User: How does this 82-residue minibinder sit on its target, a response regulator receiver domain-containing protein from Mucilaginibacter?

Starting design: NREALFEAARQLAMILIRARELAESGDEEAIEEVLDDAEELEDEVDEADEDDDDDDFDRIREMVERLIRVLREMLENFEANQ

Target: MLAVLKTVLVVEDDHDIRELIVFILEAEGYEVASLDSGREVMLTVQRTSPDMLLLDVRLGDMDGRDICKALKSSPATSQMPVMIVSATHGWGTRHEKQCMADDYLAKPFDVTDLLVRVSDLVNRASA

The two are predicted to dock like this:
Amino acid sequence: MLAVLKTVLVVEDDHDIRELIVFILEAEGYEVASLDSGREVMLTVQRTSPDMLLLDVRLGDMDGRDICKALKSSPATSQMPVMIVSATHGWGTRHEKQCMADDYLAKPFDVTDLLVRVSDLVNRASA
Amino acid sequence: NREALFEAARQLAMILIRARELAESGDEEAIEEVLDDAEELEDEVDEADEDDDDDDFDRIREMVERLIRVLREMLENFEANQ
């Protein structure tokens, strides 16, 4: 019997980038769910308990860093690893330190770097 | 071939992000360079898919073809505005 696969929730509003990230993670053997906005993230995390969240900063009318802060402030979700993905200029604003993300990935990203970081985060809970 | 698949995905990720930035900037010469990269990637995917058994190559091919169409439309718009 196969063990339960690791599940990654991907939140990215750009259709093509989201499809590519989902493709990469599925090809590596993860179960992947995705959202095209930040509006359903909290409910989806509560319903499905993914092993980690990959969360873009710019999500239309929402900022992924605010969503990350909300998740880390709630006892029910604070232990779930969150990786922030950022392509934002203006890096002088409040940054990932204030959202308490577990890791960060810059756009454009290297596929190997993405996969190594995802593996590190999803395997923390098994220690 | 998983290494070829991940190399194609890496190239596509770089091209997609560049193409999105170029749609806002209007740099026609840079768009032509990105289109050349995308067309070269299409050829590489077609060559790697000669084993004819992997839905993953079909998926990445569709993504590349869609990107090429978008880039060609961008160039047509710039040429019309010359």
């Amino acid at each position: 019997m196969l063990a339960v696969l690791k599940t990654v929730l991907v939140v990215e509003d750009d259709h093509d980038i989201r499809e590519l990230i989902v493709f990469i993670l599925e090809a590596e053997g993860y179960e992947v769910a995705s959202l095209d906005s930040g509006r359903e993230v909290m409910l989806t995390v509560q319903r499905t308990s993914p092993d980690m969240l990959l969360l873009d900063v710019r999500l239309g009318d929402m900022d992924g860093r605010d969503i990350c802060k909300a998740l880390k402030s709630s006892p029910a979700t604070s232990q779930m690893p969150v990786m922030i993905v950022s392509a934002t200029h203006g890096w002088g604003t409040r940054h990932e330190k204030q959202c308490m993300a577990d890791d960060y990935l810059a756009k454009p990203f290297d596929v190997t770097d993405l996969l190594v970081r995802v593996s590190d985060l999803v395997n923390r809970a098994s220690a | 071939n998983r290494e070829a698949l991940f190399e194609a995905a890496r190239q596509l990720a770089m091209i997609l992000i560049r193409a999105r930035e170029l749609a806002e900037s209007g740099d026609e010469e840079a768009i032509e360079e990105v289109l050349d990269d995308a067309e070269e990637l299409e050829d590489e995917v077609d060559e790697a898919d000669e084993d004819d058994d992997d839905d993953d190559f079909d998926r990445i091919r569709e993504m590349v073809e869609r990107l090429i169409r978008v880039l060609r439309e961008m160039l047509e718009n710039f040429e019309a505005n010359q």

Reply: It uses helices 1 and 3. On helix 1, binder L5, F6, A9 and L12 cover a hydrophobic patch formed by target L20, F23, I24, A27, V111 and L115, while binder A13 and I17 meet the target loop from K107 to F109. On helix 3, binder D56, R59, I60 and M63 surround target F23. Binder R20, R59 and R66 form salt bridges with the target. All structures and binding outcomes here come from computation, not measurement.

User: Does E79->R make the binder bind the target better?

Reply: No, predicted binding stays about the same. Neither side chain makes steady contact from this helix 3 position, which probably explains why reversing the charge matters little. The starting design remains the template, the best design so far, on which each mutant is built.

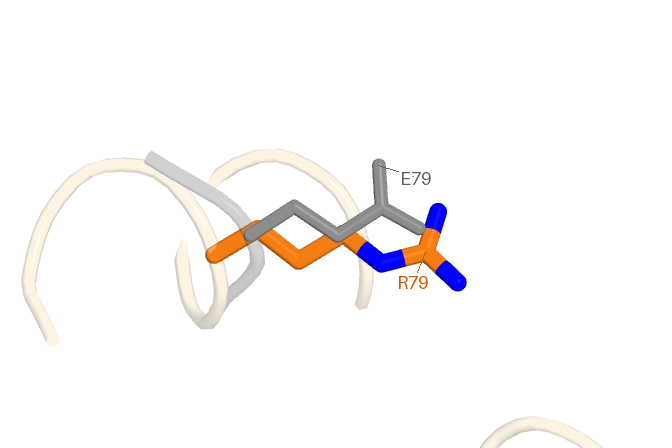
E79->R, with the old binder laid onto the new pose, the old side chain gray and the new orange; target residues, otherwise blue, are too distant to draw. Here and below, any dashes link polar atoms that lie close in one sampled model; the text counts only contacts that most of the models share.

User: Could R66->Q weaken the interaction?

Reply: Yes, it is predicted to weaken it greatly. On helix 3, R66 forms salt bridges with target D16 and E19, and the mutant cannot be placed reliably. Glutamine is shorter and neutral, so losing that charge pairing is the likely cause.

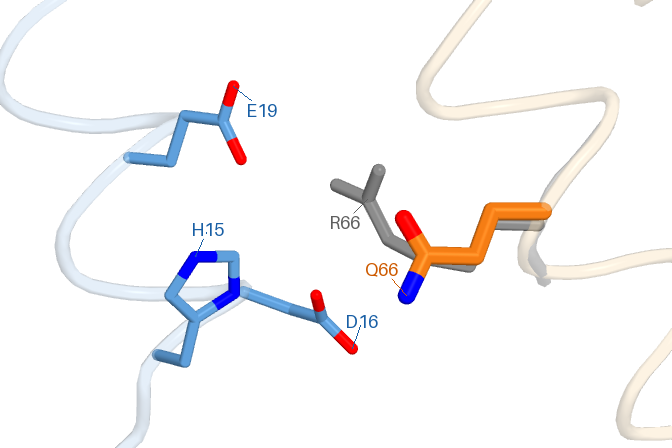
R66->Q beside target H15, D16 and E19.

User: Comment on whether R2->L/R10->L/R20->W favours or disfavours binding.

Reply: It strongly disfavours predicted binding. On helix 1, R2 grazes target A27, R10 grazes target D110 and V111, and R20 pairs with target D14. The mutant has no dependable pose. Removing three positive charges near an acidic surface may hurt, as may tryptophan's bulk, but the effects cannot be separated.

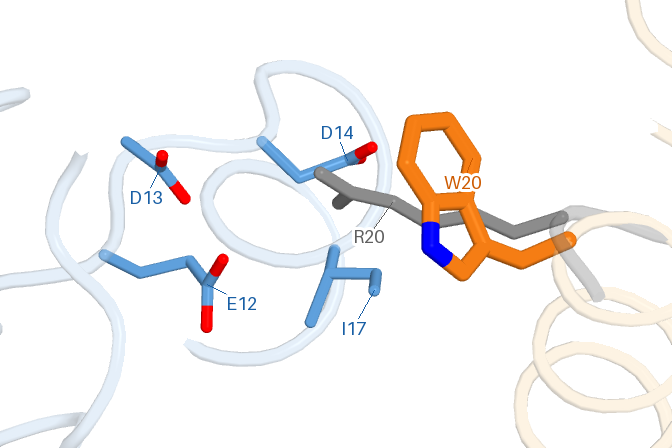
R20->W laid onto the template's pose, near target E12, D13, D14 and I17.

User: Does F6->L/I17->V/R66->Q weaken or strengthen binding?

Reply: It weakens modelled binding sharply, leaving the placement uncertain. The first two replacements shrink side chains that rest on target A27, V111 and L115, and on target K107 and P108, respectively. Since R66->Q is already damaging alone, neither can be blamed from this mutant.

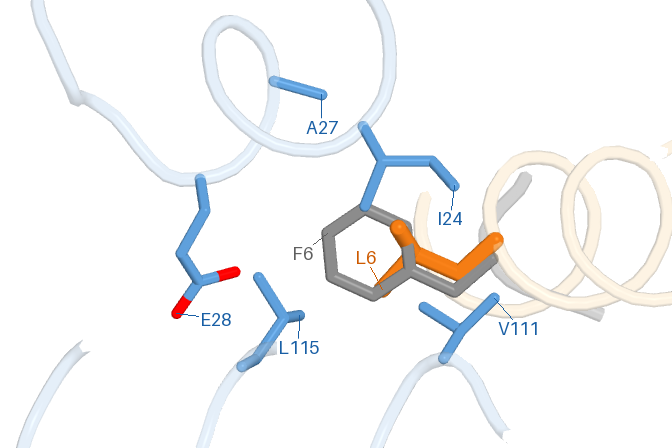
F6->L among target I24, A27, E28, V111 and L115.

User: If M63->L were made, would binding suffer?

Reply: Yes, binding is expected to suffer. M63 on helix 3 lies against target E19, L20 and F23, and with leucine no convincing pose emerges. Both are hydrophobic, but branched leucine may lack the reach and flexibility this spot needs. The template is still the starting design.

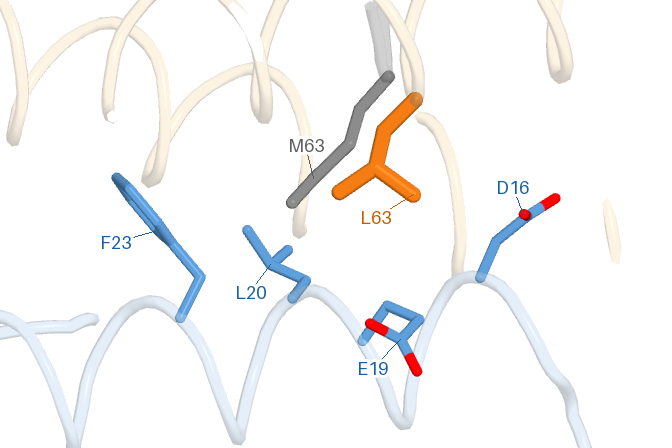
M63->L with target D16, E19, L20 and F23.

User: Does A13->H/L16->Q/D43->R confer improved recognition of the target?

Reply: Yes, predicted recognition improves greatly, and this becomes the template. On helix 1, A13 touches only target F109, whereas histidine reaches target L20, P108 and F109 and hydrogen-bonds to the F109 backbone. Binder Q16 keeps leucine's contact with target D16, bonds to its backbone and adds target I17 and L20. Position 43 on helix 2 has no steady contact either way. Fuller packing and backbone bonding probably help, though no replacement is isolated.

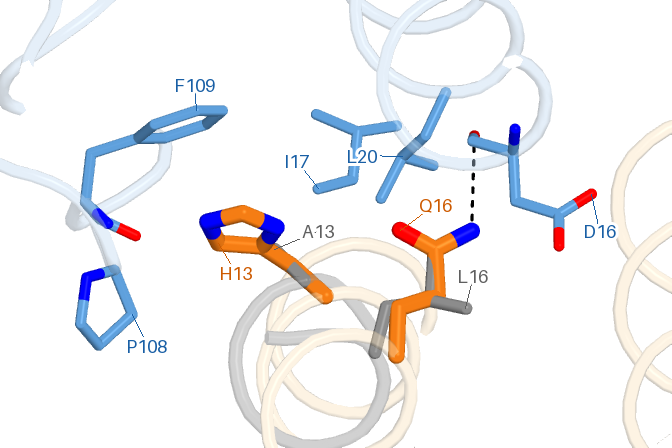
A13->H/L16->Q with target D16, I17, L20, P108 and F109.

User: Does R10->T make it bind better?

Reply: Yes, computed binding goes up. Where arginine only skims target D110 and V111, threonine nestles against D110 and hydrogen-bonds to the V111 backbone. A short hydroxyl side chain seems to suit this close approach. Binder F6 loses target A27 and binder R59 loses its bridge to target E26, yet T10 joins the template.

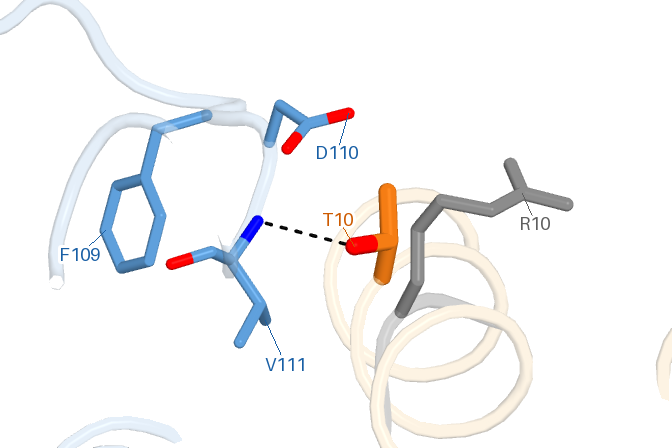
R10->T beside target F109, D110 and V111.

User: Could F6->L/D49->V/V70->T weaken the interaction?

Reply: Unlikely; it is predicted to strengthen it, and all three carry forward. F6 touches target V111 and L115; leucine keeps only L115, while binder A9 picks up V111. Positions 49 and 70, on helices 2 and 3, have no stable contact before or after. The smaller leucine may let helix 1 settle differently, but the contacts do not clearly explain the gain.

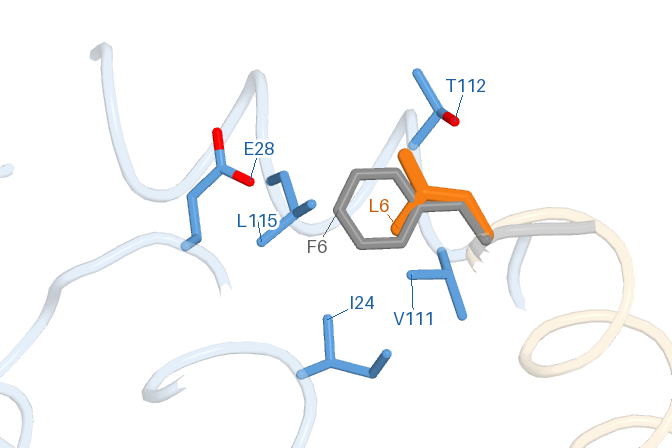
F6->L with target I24, E28, V111, T112 and L115.

User: Comment on whether E50->A favours or disfavours binding.

Reply: It does neither in the predictions. This helix 2 position does not engage the target with either side chain, and the template keeps E50.

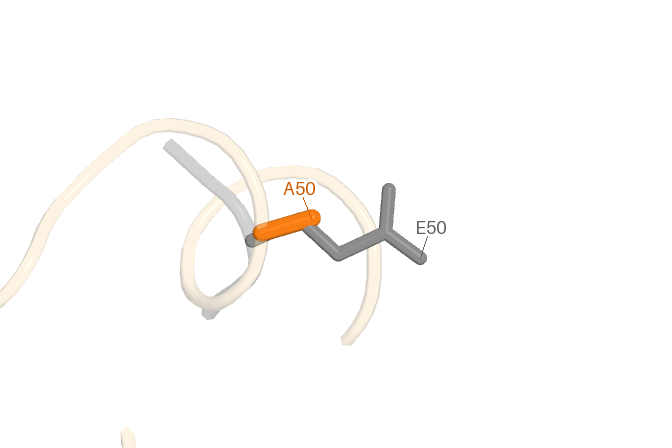
E50->A, with no target residue near enough to draw.

User: Does D53->G weaken or strengthen binding?

Reply: Neither; modelled binding is steady. Glycine allows more backbone freedom, but this binder loop position has no lasting target contact either way. The template stands.

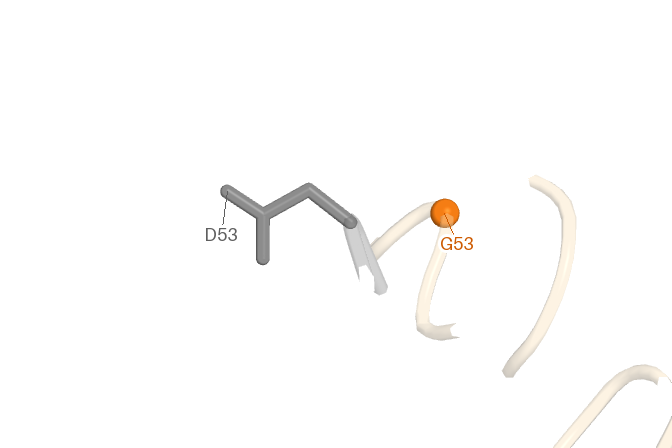
D53->G, with no target residue within drawing range.

User: If R2->M/L5->F/L12->D were made, would binding suffer?

Reply: Yes, predicted binding suffers badly. Methionine loses the salt bridge that R2 now makes with target E28. Binder F5 keeps target F23 and adds I24, while binder D12 hardly reaches target L20, which leucine covers. Elsewhere, binder H13 gains target L20, binder I17 gains target I17, and binder L6 loses target L115. A carboxylate facing the hydrophobic patch is a plausible culprit, though not an isolated one.

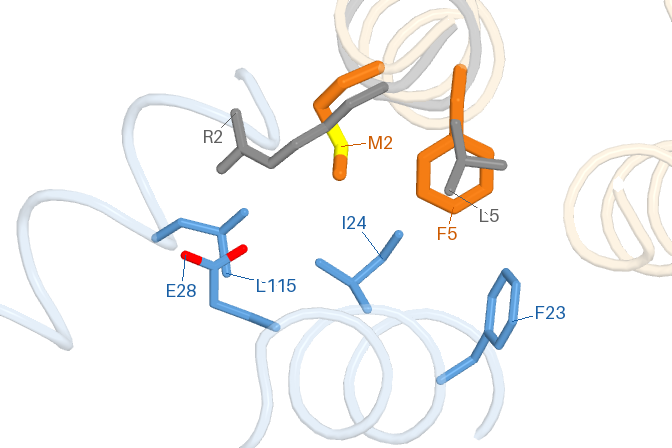
R2->M/L5->F near target F23, I24, E28 and L115.

User: Does R20->A/E24->Y/I60->M confer improved recognition?

Reply: No, computed recognition is about the same, so the template stays. Alanine gives up R20's bridges to target E12, D13 and D14, but also removes a positive charge close to target R58 and K107, so the effects may offset. Binder position 24 makes no steady contact either way, M60 touches target F23 as isoleucine does, and binder H13 gains target L20.

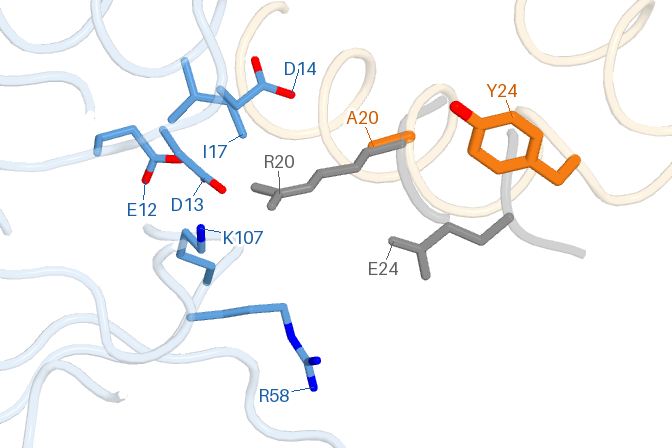
R20->A/E24->Y with target E12, D13, D14, I17, R58 and K107.

User: Does Q16->M make it bind better?

Reply: No, expected binding hardly moves. Methionine loses the hydrogen bond to the target D16 backbone, retains contact with target D16 and I17, and adds L20. Extra packing may compensate for the bond. The template keeps Q16.

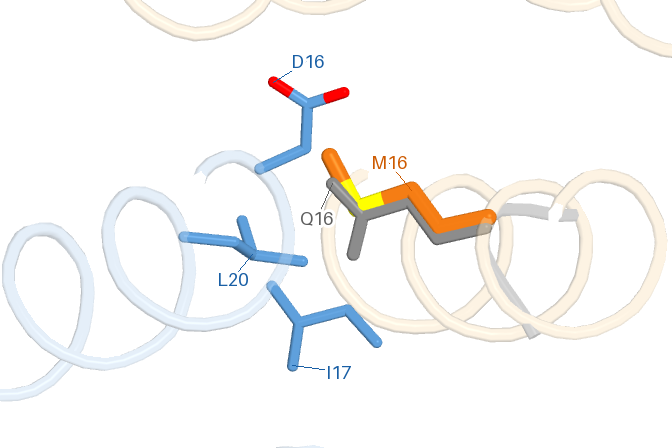
Q16->M against target D16, I17 and L20.

User: Could T10->I/H13->V/M63->R weaken the interaction?

Reply: Yes, the prediction is far weaker, with no trustworthy pose. Isoleucine and valine cannot make the side-chain hydrogen bonds that T10 and H13 form with the backbone of target V111 and F109. Arginine brings charge where M63 meets target L20 and F23, albeit also near E19. Any of the three could contribute.

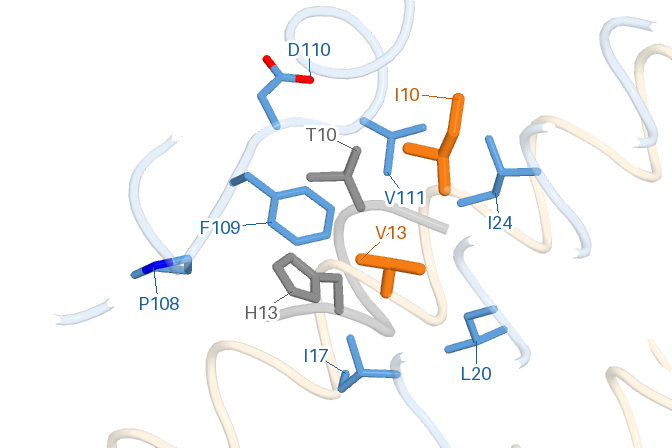
T10->I/H13->V with target residues including L20, P108, F109, D110 and V111.

User: Comment on whether E21->A favours or disfavours binding.

Reply: It is predicted to do neither. Although on helix 1, position 21 holds no persistent target contact as glutamate or alanine. The template is unchanged.

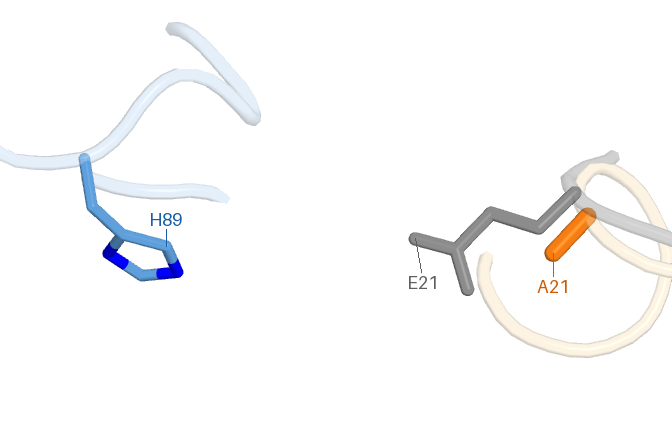
E21->A near target H89.

User: Does D56->A weaken or strengthen binding?

Reply: Neither; computed binding holds. Alanine touches target F23 from helix 3 just as aspartate does, suggesting that the carboxylate is unnecessary there. D56 stays in the template.

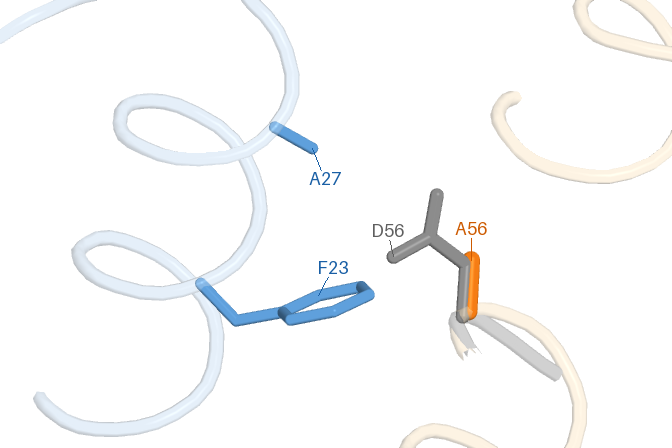
D56->A beside target F23 and A27.

User: If L6->R/D55->A/R59->K were made, would binding suffer?

Reply: No, it is expected to hold steady. Binder R6 keeps target L115, adds V111 and forms a salt bridge with E28. Binder K59 retains target F23 but loses arginine's bridge to target E19, and binder R20 loses its bridge to target D13. Position 55 on helix 3 remains without steady contact. Gains and losses may balance, and the template stays.

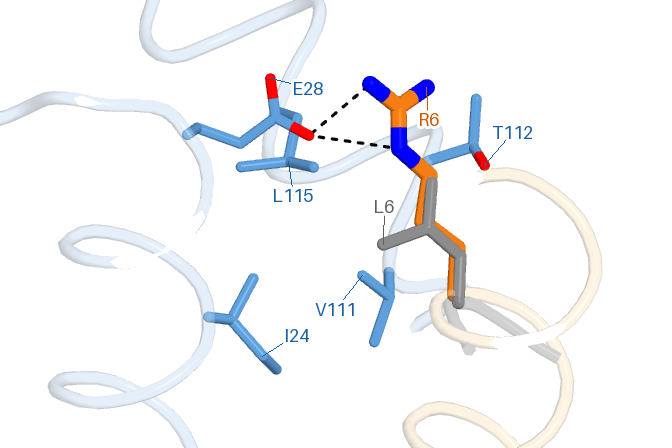
L6->R among target I24, E28, V111, T112 and L115.

User: Which design is best overall?

Reply: The template carrying F6->L/R10->T/A13->H/L16->Q/D43->R/D49->V/V70->T, which is predicted to bind far better than the start, with a confidently modelled interface.

Final design: NREALLEAATQLHMIQIRARELAESGDEEAIEEVLDDAEELEREVDEAVEDDDDDDFDRIREMVERLIRTLREMLENFEANQ

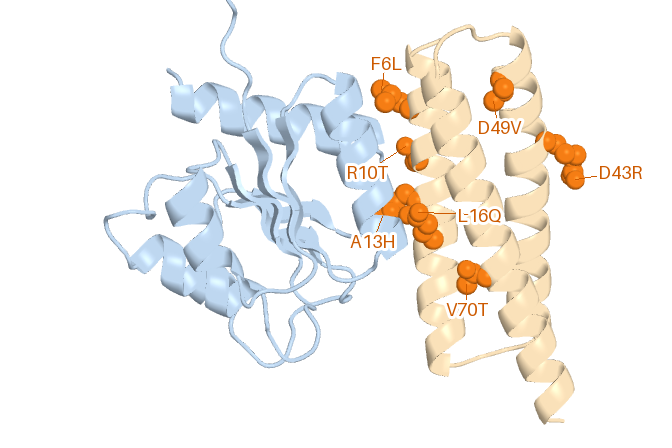
The final complex, with the target pale blue, the binder pale orange and side chains that differ from the start as orange spheres.

User: What does this target want from a binder?

Reply: The predictions favour helix 1 side chains that hydrogen-bond to the target backbone: T10 to target V111, and H13 to target F109, although histidine's contribution is never isolated. Binder position 16 accepts glutamine or methionine, and position 6 suits leucine, with arginine tolerated in combination.

They also favour hydrophobic cover over target L20, F23 and I24, supplied by binder L5, A9, L12, I60 and M63, and a positive R66 facing target D16 and E19. Single replacements at positions without target contact change little. Avoid glutamine at 66 and leucine at 63. On the less certain evidence of combined replacements, also avoid charge at 12 or 63, branched hydrophobes at 10 and 13, and making the arginines at 2, 10 and 20 hydrophobic together.